The starting design is a 113-residue nanobody paired with a sulfurtransferase of the TusA family, from an unclassified Psychrobacter. It has no well-defined position on that target, so no contacts can be trusted at the outset. All structures here are predicted, and each effect comes from comparing computed interfaces rather than from measurement.

Target: MSLSAHTAPTDAQPWLAKLPTEITETLTAPIETFIDGRNLACPMPLLKTKVGLRTVNMGNMLYLLATDPNSQTDIQAFCRQSNLPLYQYTTPNDTTEGFVYHFFILKSQ

Starting nanobody: QVQLQESGGGLVQPGGSLRLSCAASGTDISFNIMGWYRQAPGKERELVASILSRGRTRYAESVEGRFTISRDNVKNTLYLQMNSLKPEDTAMYYCRDISYQSWGQGTQVTVSS

The two are predicted to dock like this:
Amino acid sequence: MSLSAHTAPTDAQPWLAKLPTEITETLTAPIETFIDGRNLACPMPLLKTKVGLRTVNMGNMLYLLATDPNSQTDIQAFCRQSNLPLYQYTTPNDTTEGFVYHFFILKSQ
Amino acid sequence: QVQLQESGGGLVQPGGSLRLSCAASGTDISFNIMGWYRQAPGKERELVASILSRGRTRYAESVEGRFTISRDNVKNTLYLQMNSLKPEDTAMYYCRDISYQSWGQGTQVTVSS
Repeated sequence: MSLSAHTAPTDAQPWLAKLPTEITETLTAPIETFIDGRNLACPMPLLKTKVGLRTVNMGNMLYLLATDPNSQTDIQAFCRQSNLPLYQYTTPNDTTEGFVYHFFILKSQ
Repeated sequence: QVQLQESGGGLVQPGGSLRLSCAASGTDISFNIMGWYRQAPGKERELVASILSRGRTRYAESVEGRFTISRDNVKNTLYLQMNSLKPEDTAMYYCRDISYQSWGQGTQVTVSS
């Protein structure tokens, strides 16, 4: 099954709409929790992710946005250590220099 | 900055094989959605194959069964094994880090007798 806007929180839907079809057709589990971690410094996006995952049901995803480049290292290390699948995509930040980092984390354990 | 460097292209006879490599730096491709694209003269660039962080793959219909995308996460390198090559496969082949929307410089594959 493909990821669709129908299986994601309302707040996430404008961000999912920015992603190309090749990403959204690749991600097949429902998004249960969305965390807007833009403009938060490392390690705040990771801490919110750890808390948010507690309420995500097995087999569903958490969707995180971040703008601090150091969040990439934090999230990657956490997912590797926790044996959680992680999928990433990066878009330009429309309002500032830099990027918006999109992380999809599957609660498989 | 993500940097991608392709290699392994060349001239090959119909029915032959080539293996393309794409060395990545500036990112850990084990978490990235990676792909190979190609562009024949006068045509638009098209997706040939893609691979997810979990190893799931997708292929263009025209290459399915003949091409295999893979990666070595230790070497941070993406591969495209191309078997049973046809003249229609002649193109510039590009490595792409889809997660970061970055392109390599391309490597030419020419299938000709």

Numbering runs sequentially along each chain, not by an antibody scheme. Substitutions are always in the nanobody, mostly in its binding loops, CDR1 to CDR3.

## Mutant 1: position 99

The substitution is S to V at position 99, in CDR3, and its predicted effect on binding is unfavorable. Valine trades a hydroxyl for a branched hydrocarbon, but neither version docks convincingly, so contacts cannot explain the drop.

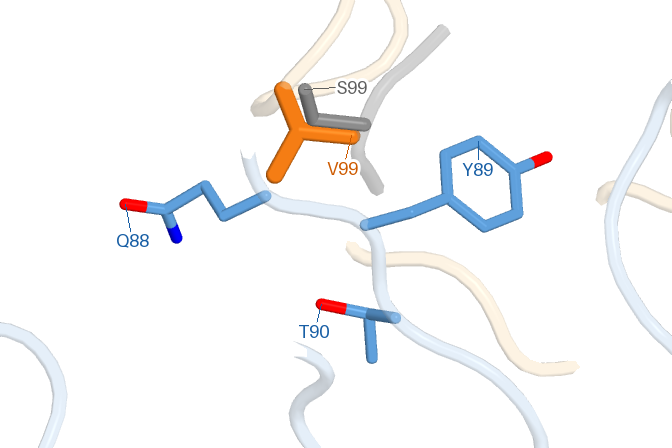
S to V at position 99 near target Q88, Y89 and T90, with the old side chain gray, the new one orange and the target's residues blue. Throughout, dashed lines are the polar contacts of just the one model drawn; the description keeps to bonds found in a majority of the models.

## Mutant 2: positions 56 and 101

With R to Y at position 56 in CDR2 and Q to W at position 101 in CDR3, the modelled interaction weakens. Aromatic rings offer broad surfaces to bury, yet the nanobody's placement stays uncertain.

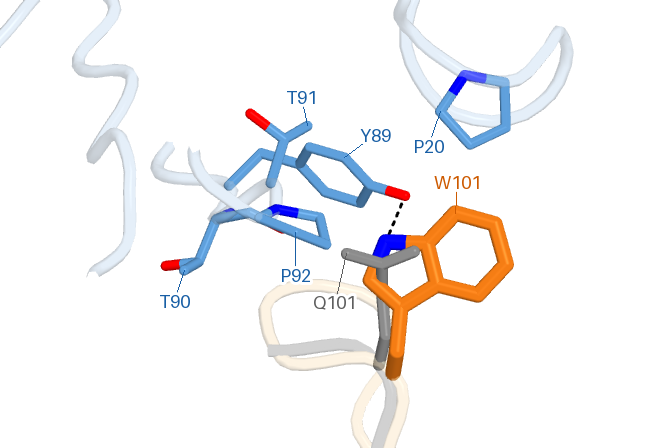
Q to W at position 101 near target Y89, T90, T91 and P92.

## Mutant 3: position 101

Set against the starting design, Q to Y at position 101 gives inferior predicted binding. This ring also fails to settle the nanobody, leaving no reliable contacts to compare.

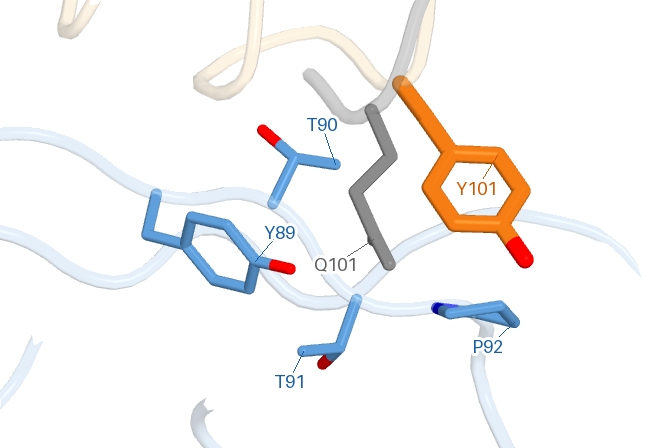
Q to Y at position 101 near target Y89, T90, T91 and P92.

## Mutant 4: positions 96 and 100

For R to P at position 96 and Y to N at position 100, the computed effect is unfavorable. Proline constrains the CDR3 backbone and asparagine gives up a ring, but without a dependable pose the cause is unclear.

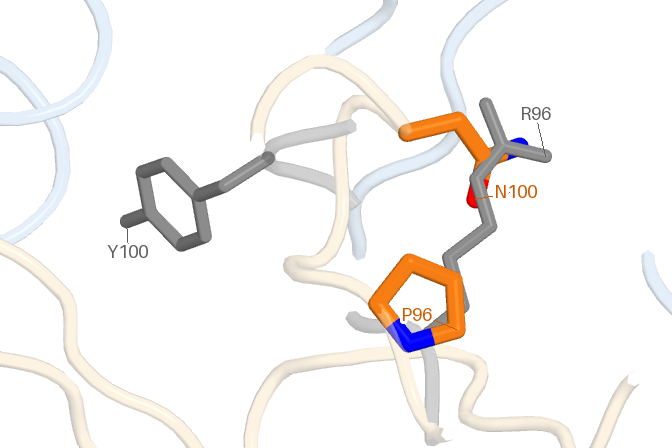
R to P at position 96 and Y to N at position 100, with the old binder laid onto the new pose and no target residue close enough to draw.

## Mutant 5: position 99

In the mutant with S to R at position 99, the interaction is predicted to weaken. A small side chain becomes long and positive, and still no clear interface emerges.

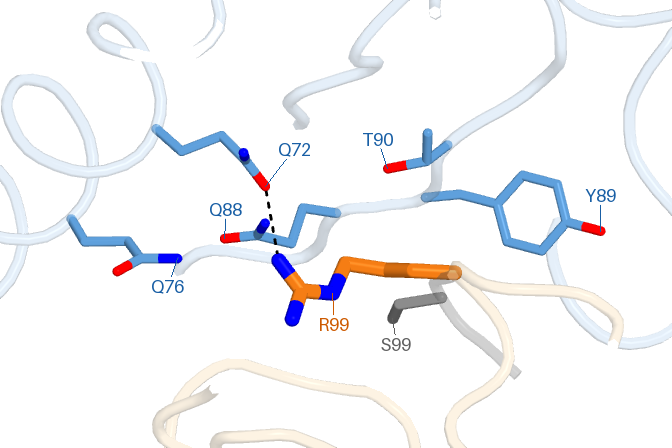
S to R at position 99 near target Q72, Q76, Q88 and T90.

## Mutant 6: positions 33 and 99

Combining I to R at position 33 in CDR1 with S to Y at position 99 gives poorer expected binding than the start. Both add bulk, and the docking remains too uncertain to say which matters. The starting sequence is still the best design so far.

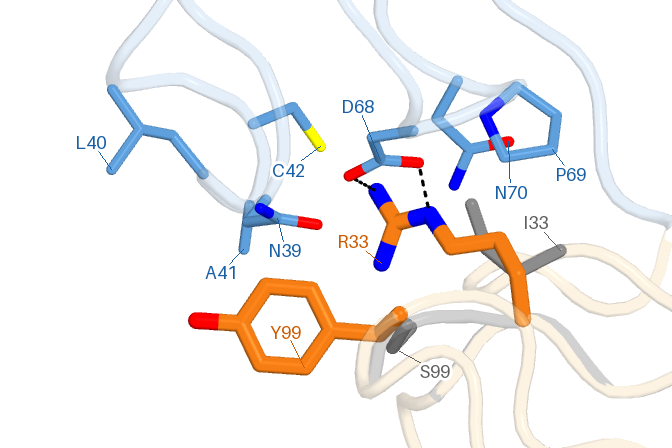
I to R at position 33 and S to Y at position 99, with the old binder laid onto the new pose, near target N39, C42, D68 and N70.

## Mutant 7: positions 30 and 53

The predicted effect of S to E at position 30 in CDR1 and S to D at position 53 in CDR2 is strongly favorable. The nanobody now takes a definite position. E30 forms a salt bridge with R80 on a target helix, while D53 rests against the target's P85 and Y87 and hydrogen bonds to the backbone of L86.

The carboxylates plausibly act as anchors, one pairing with a positive charge and the other with a strand's backbone. They arrive together, so they share the credit, and both are carried forward.

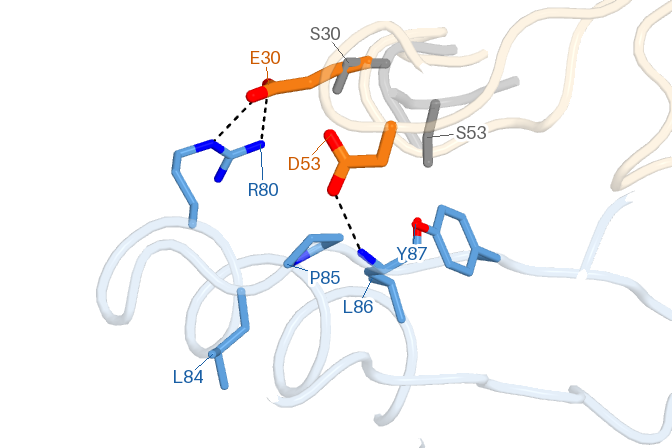
S to E at position 30 and S to D at position 53 near target R80, P85, L86 and Y87.

## Mutant 8: positions 31 and 54

With F to L at position 31 in CDR1 and R to Q at position 54 in CDR2, the modelled interaction weakens sharply. In the best design so far, F31 lies against the target's Q76, R80 and L86, and R54 touches P85 and hydrogen bonds to N83 and the L84 backbone. The mutant has no dependable pose. Leucine may cover that patch less well than a flat ring, though the second substitution clouds the comparison.

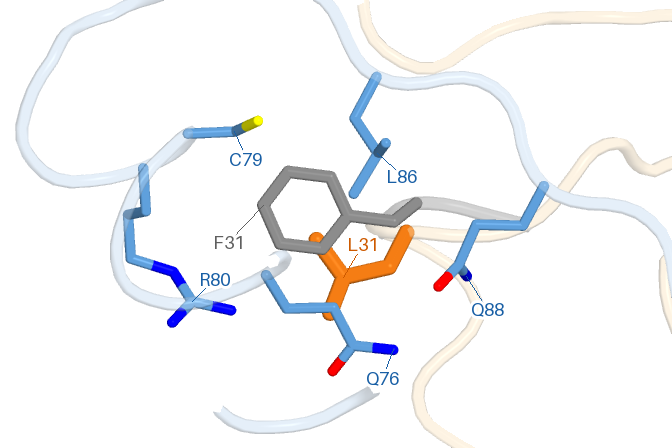
F to L at position 31, with the mutant laid onto the earlier pose, near target Q76, R80 and L86.

## Mutant 9: positions 31 and 99

Compared with the best design so far, F to L at position 31 with S to D at position 99 has far inferior predicted binding. The pose dissolves again. S99 normally hydrogen bonds to the backbone of target Q88 while its own backbone pairs with T90, a close fit that may not suit a carboxylate. Two failures with L31 make it a suspect, though neither isolates it.

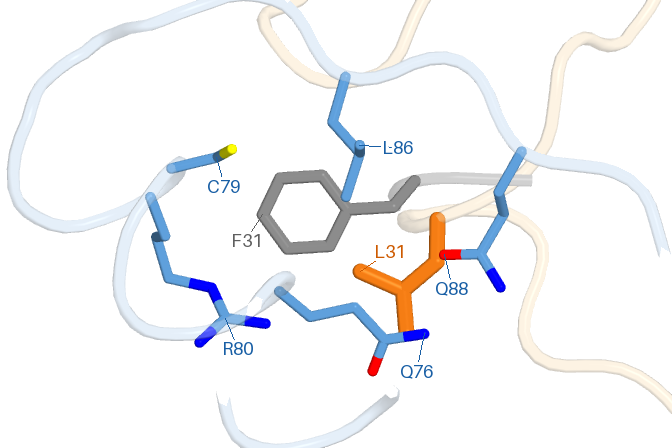
F to L at position 31 near target Q76, R80, L86 and Q88.

## Mutant 10: positions 56 and 99

For R to I at position 56 and S to T at position 99, the computed effect is favorable. R56 hydrogen bonded to target T28, whereas I56 leans on Y87, a natural partner for a hydrophobic side chain. T99 retains a hydroxyl and all of serine's contacts with the target's Q88 and T90.

Elsewhere, the F31 backbone gains a hydrogen bond to target Q88, and L52 reaches target L27. Snugger packing may explain the gain, and both substitutions are kept.

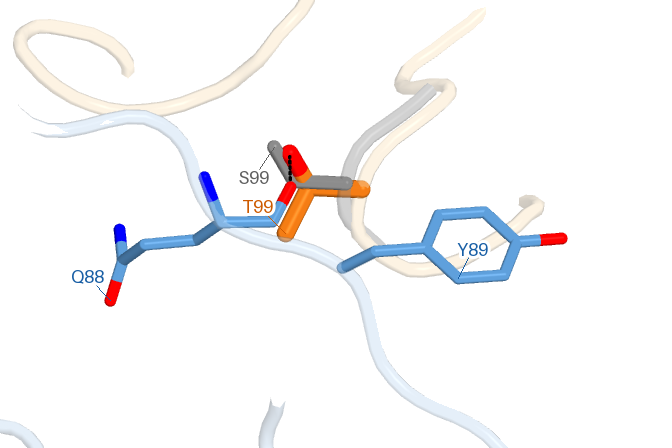
S to T at position 99 near target Q88 and Y89.

## Mutant 11: positions 58 and 100

In the mutant with R to G at position 58 in CDR2 and Y to L at position 100, the predicted interaction is much weaker. R58 had a salt bridge with target E25, and Y100 lay on target T90 while hydrogen bonding to Q72. Neither replacement side chain can make those polar contacts, which may be why the nanobody loses its footing.

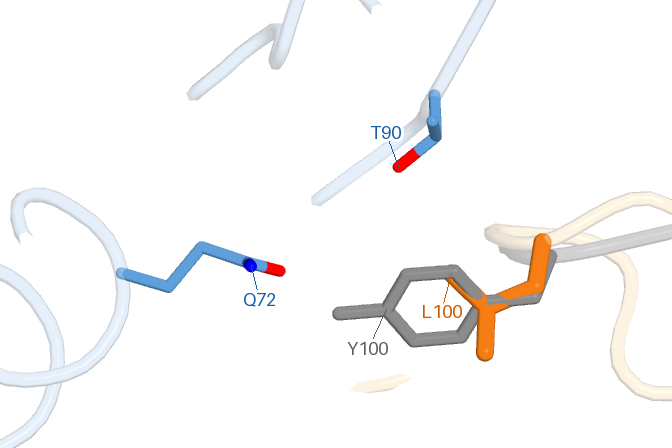
Y to L at position 100 near target Q72 and T90.

## Mutant 12: positions 54 and 99

Against the best design so far, R to D at position 54 with T to S at position 99 shows far poorer modelled binding, although the nanobody stays docked. Position 54 exchanges its contacts with target N83 and P85 for a hydrogen bond to Y87. S99 keeps most of threonine's contacts but drops one hydrogen bond to target T90.

The F31 backbone also loses its bond to target Q88, and I33 and I56 come off target I23 and Y87. This suggests a broad loosening that cannot be pinned on either substitution.

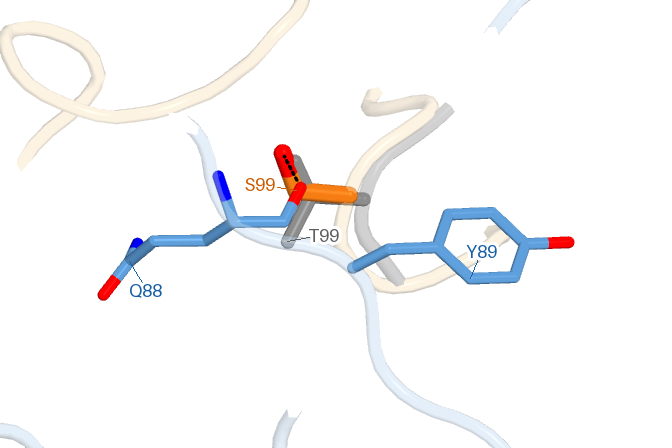
T to S at position 99 near target Q88 and Y89.

## Mutant 13: positions 30 and 53

The expected effect of E to A at position 30 and D to R at position 53 is strongly unfavorable. Alanine cannot form the salt bridge with target R80, and arginine cannot accept a hydrogen bond from the L86 backbone as aspartate can. The defined pose disappears, supporting the idea that at least one of these acids anchors it.

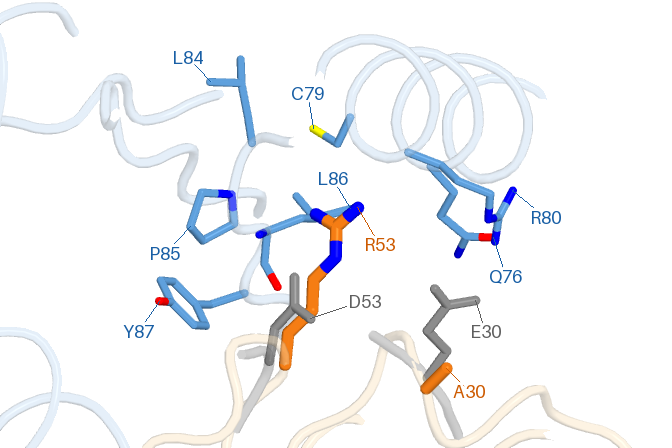
E to A at position 30 and D to R at position 53, with the mutant laid onto the earlier pose, near target R80, L86 and Y87.

## Mutant 14: positions 56 and 99

With I to L at position 56 and T to Y at position 99, the computed interaction weakens greatly. I56 sat on target Y87 and T99 against Q88 and T90, but the mutant no longer docks reliably. Leucine is the milder change, so the likelier culprit is tyrosine, whose ring holds its hydroxyl far from where threonine's sat.

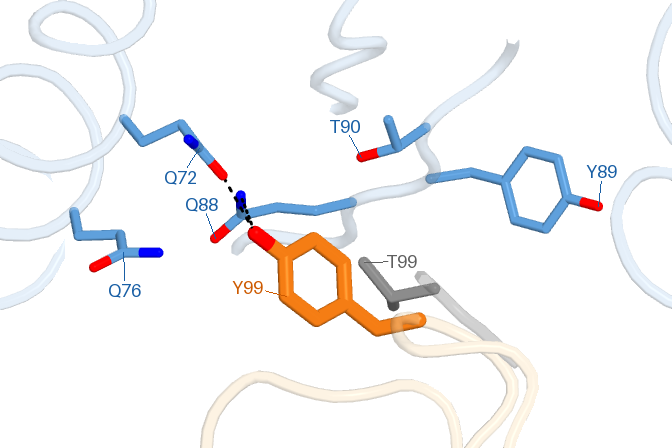
T to Y at position 99 near target Q72, Q76, Q88 and T90.

## Mutant 15: position 52

Set against the best design so far, L to Y at position 52 in CDR2 gives superior predicted binding. Leucine touched the target's T26, L27 and Y87. Tyrosine keeps T26 and Y87 and adds hydrogen bonds to T26 and the E22 backbone, while Q101 gains one to target Y89.

This lone substitution earns the credit and is carried forward. The site, between a target helix and strand, seems to reward a ring with a polar tip.

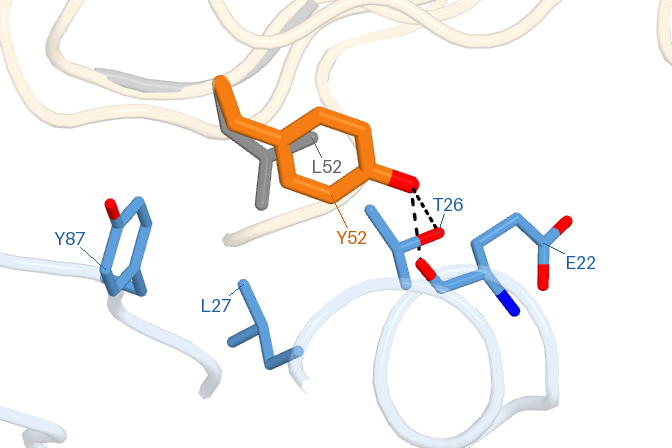
L to Y at position 52 near target E22, T26, L27 and Y87.

## Mutant 16: positions 58 and 99

For R to K at position 58 and T to Y at position 99, the modelled effect is strongly unfavorable. Before the change, R58 rests on target T26 and T99 bonds to the target strand, but afterwards no stable placement remains. Lysine preserves the charge, so suspicion falls again on Y99, without clearing K58.

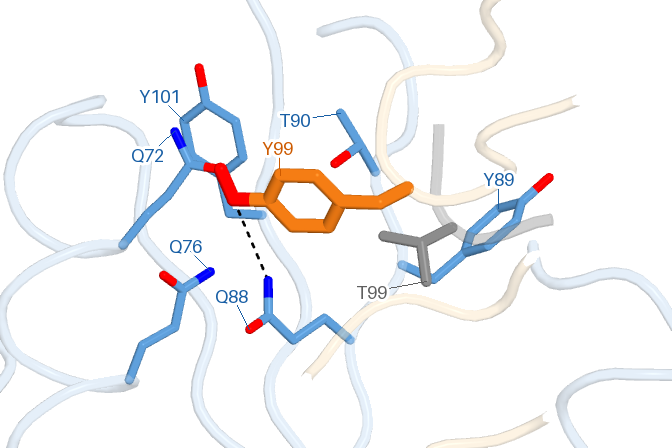
T to Y at position 99 near target Q72, Q76, Q88 and T90.

## Mutant 17: positions 54 and 55

In the mutant with R to E at position 54 and G to S at position 55, both in CDR2, the predicted interaction strengthens. R54's contacts with target N83 and P85 vanish, and neither new residue touches the target consistently.

Their neighbors shift instead. Y52 gains packing on target I23 and L27 but loses its hydrogen bond to T26, and D53 switches its bond from the L86 backbone to Y87. I98 also leaves target E22. The loop may settle differently, but the contacts do not clearly explain the gain. Both substitutions are kept.

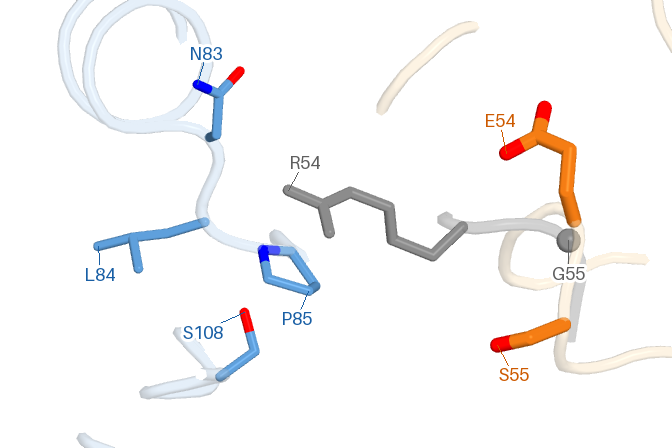
R to E at position 54 and G to S at position 55 near target N83, L84 and P85.

## The resulting design

Mutant 17 is the best overall, with a confidently modelled interface and far better predicted binding than the start. It carries the substituted residues E30, Y52, D53, E54, S55, I56 and T99.

Final nanobody: QVQLQESGGGLVQPGGSLRLSCAASGTDIEFNIMGWYRQAPGKERELVASIYDESITRYAESVEGRFTISRDNVKNTLYLQMNSLKPEDTAMYYCRDITYQSWGQGTQVTVSS

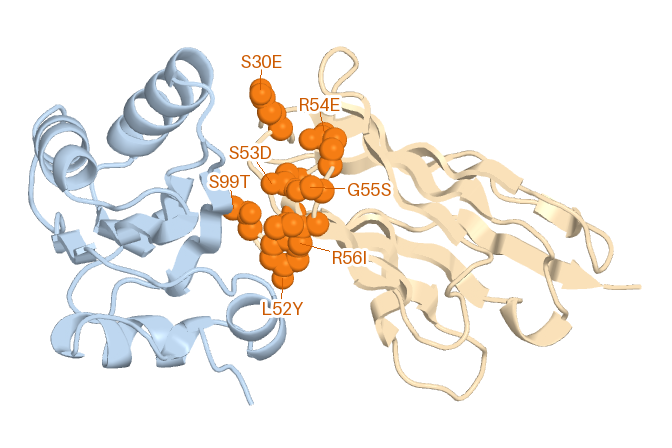
The final complex, with the target pale blue, the nanobody pale orange and side chains that differ from the start as orange spheres.

## What this target wants

The predictions favor a binder that covers the target strand from L86 to T90 and the two helices beside it. In CDR1, that means an acid at position 30 facing target R80 and phenylalanine at 31 against Q76, R80 and L86. In CDR2, they favor Y52, D53 and a hydrophobic I56 gathered around target Y87, with Y52 and R58 also reaching E22 and T26. In CDR3, they favor a small hydroxyl-bearing residue at 99, here threonine, bonding to target Q88 and T90, and Y100 reaching Q72. Position 54 needs no direct contact.

The changes to avoid are bulk or charge at 99, shrinking F31, removing the acids at 30 and 53 together, and stripping the polar groups from 58 and 100. Most of this evidence comes from paired substitutions, so the preference for tyrosine over leucine at 52 is the most cleanly isolated prediction.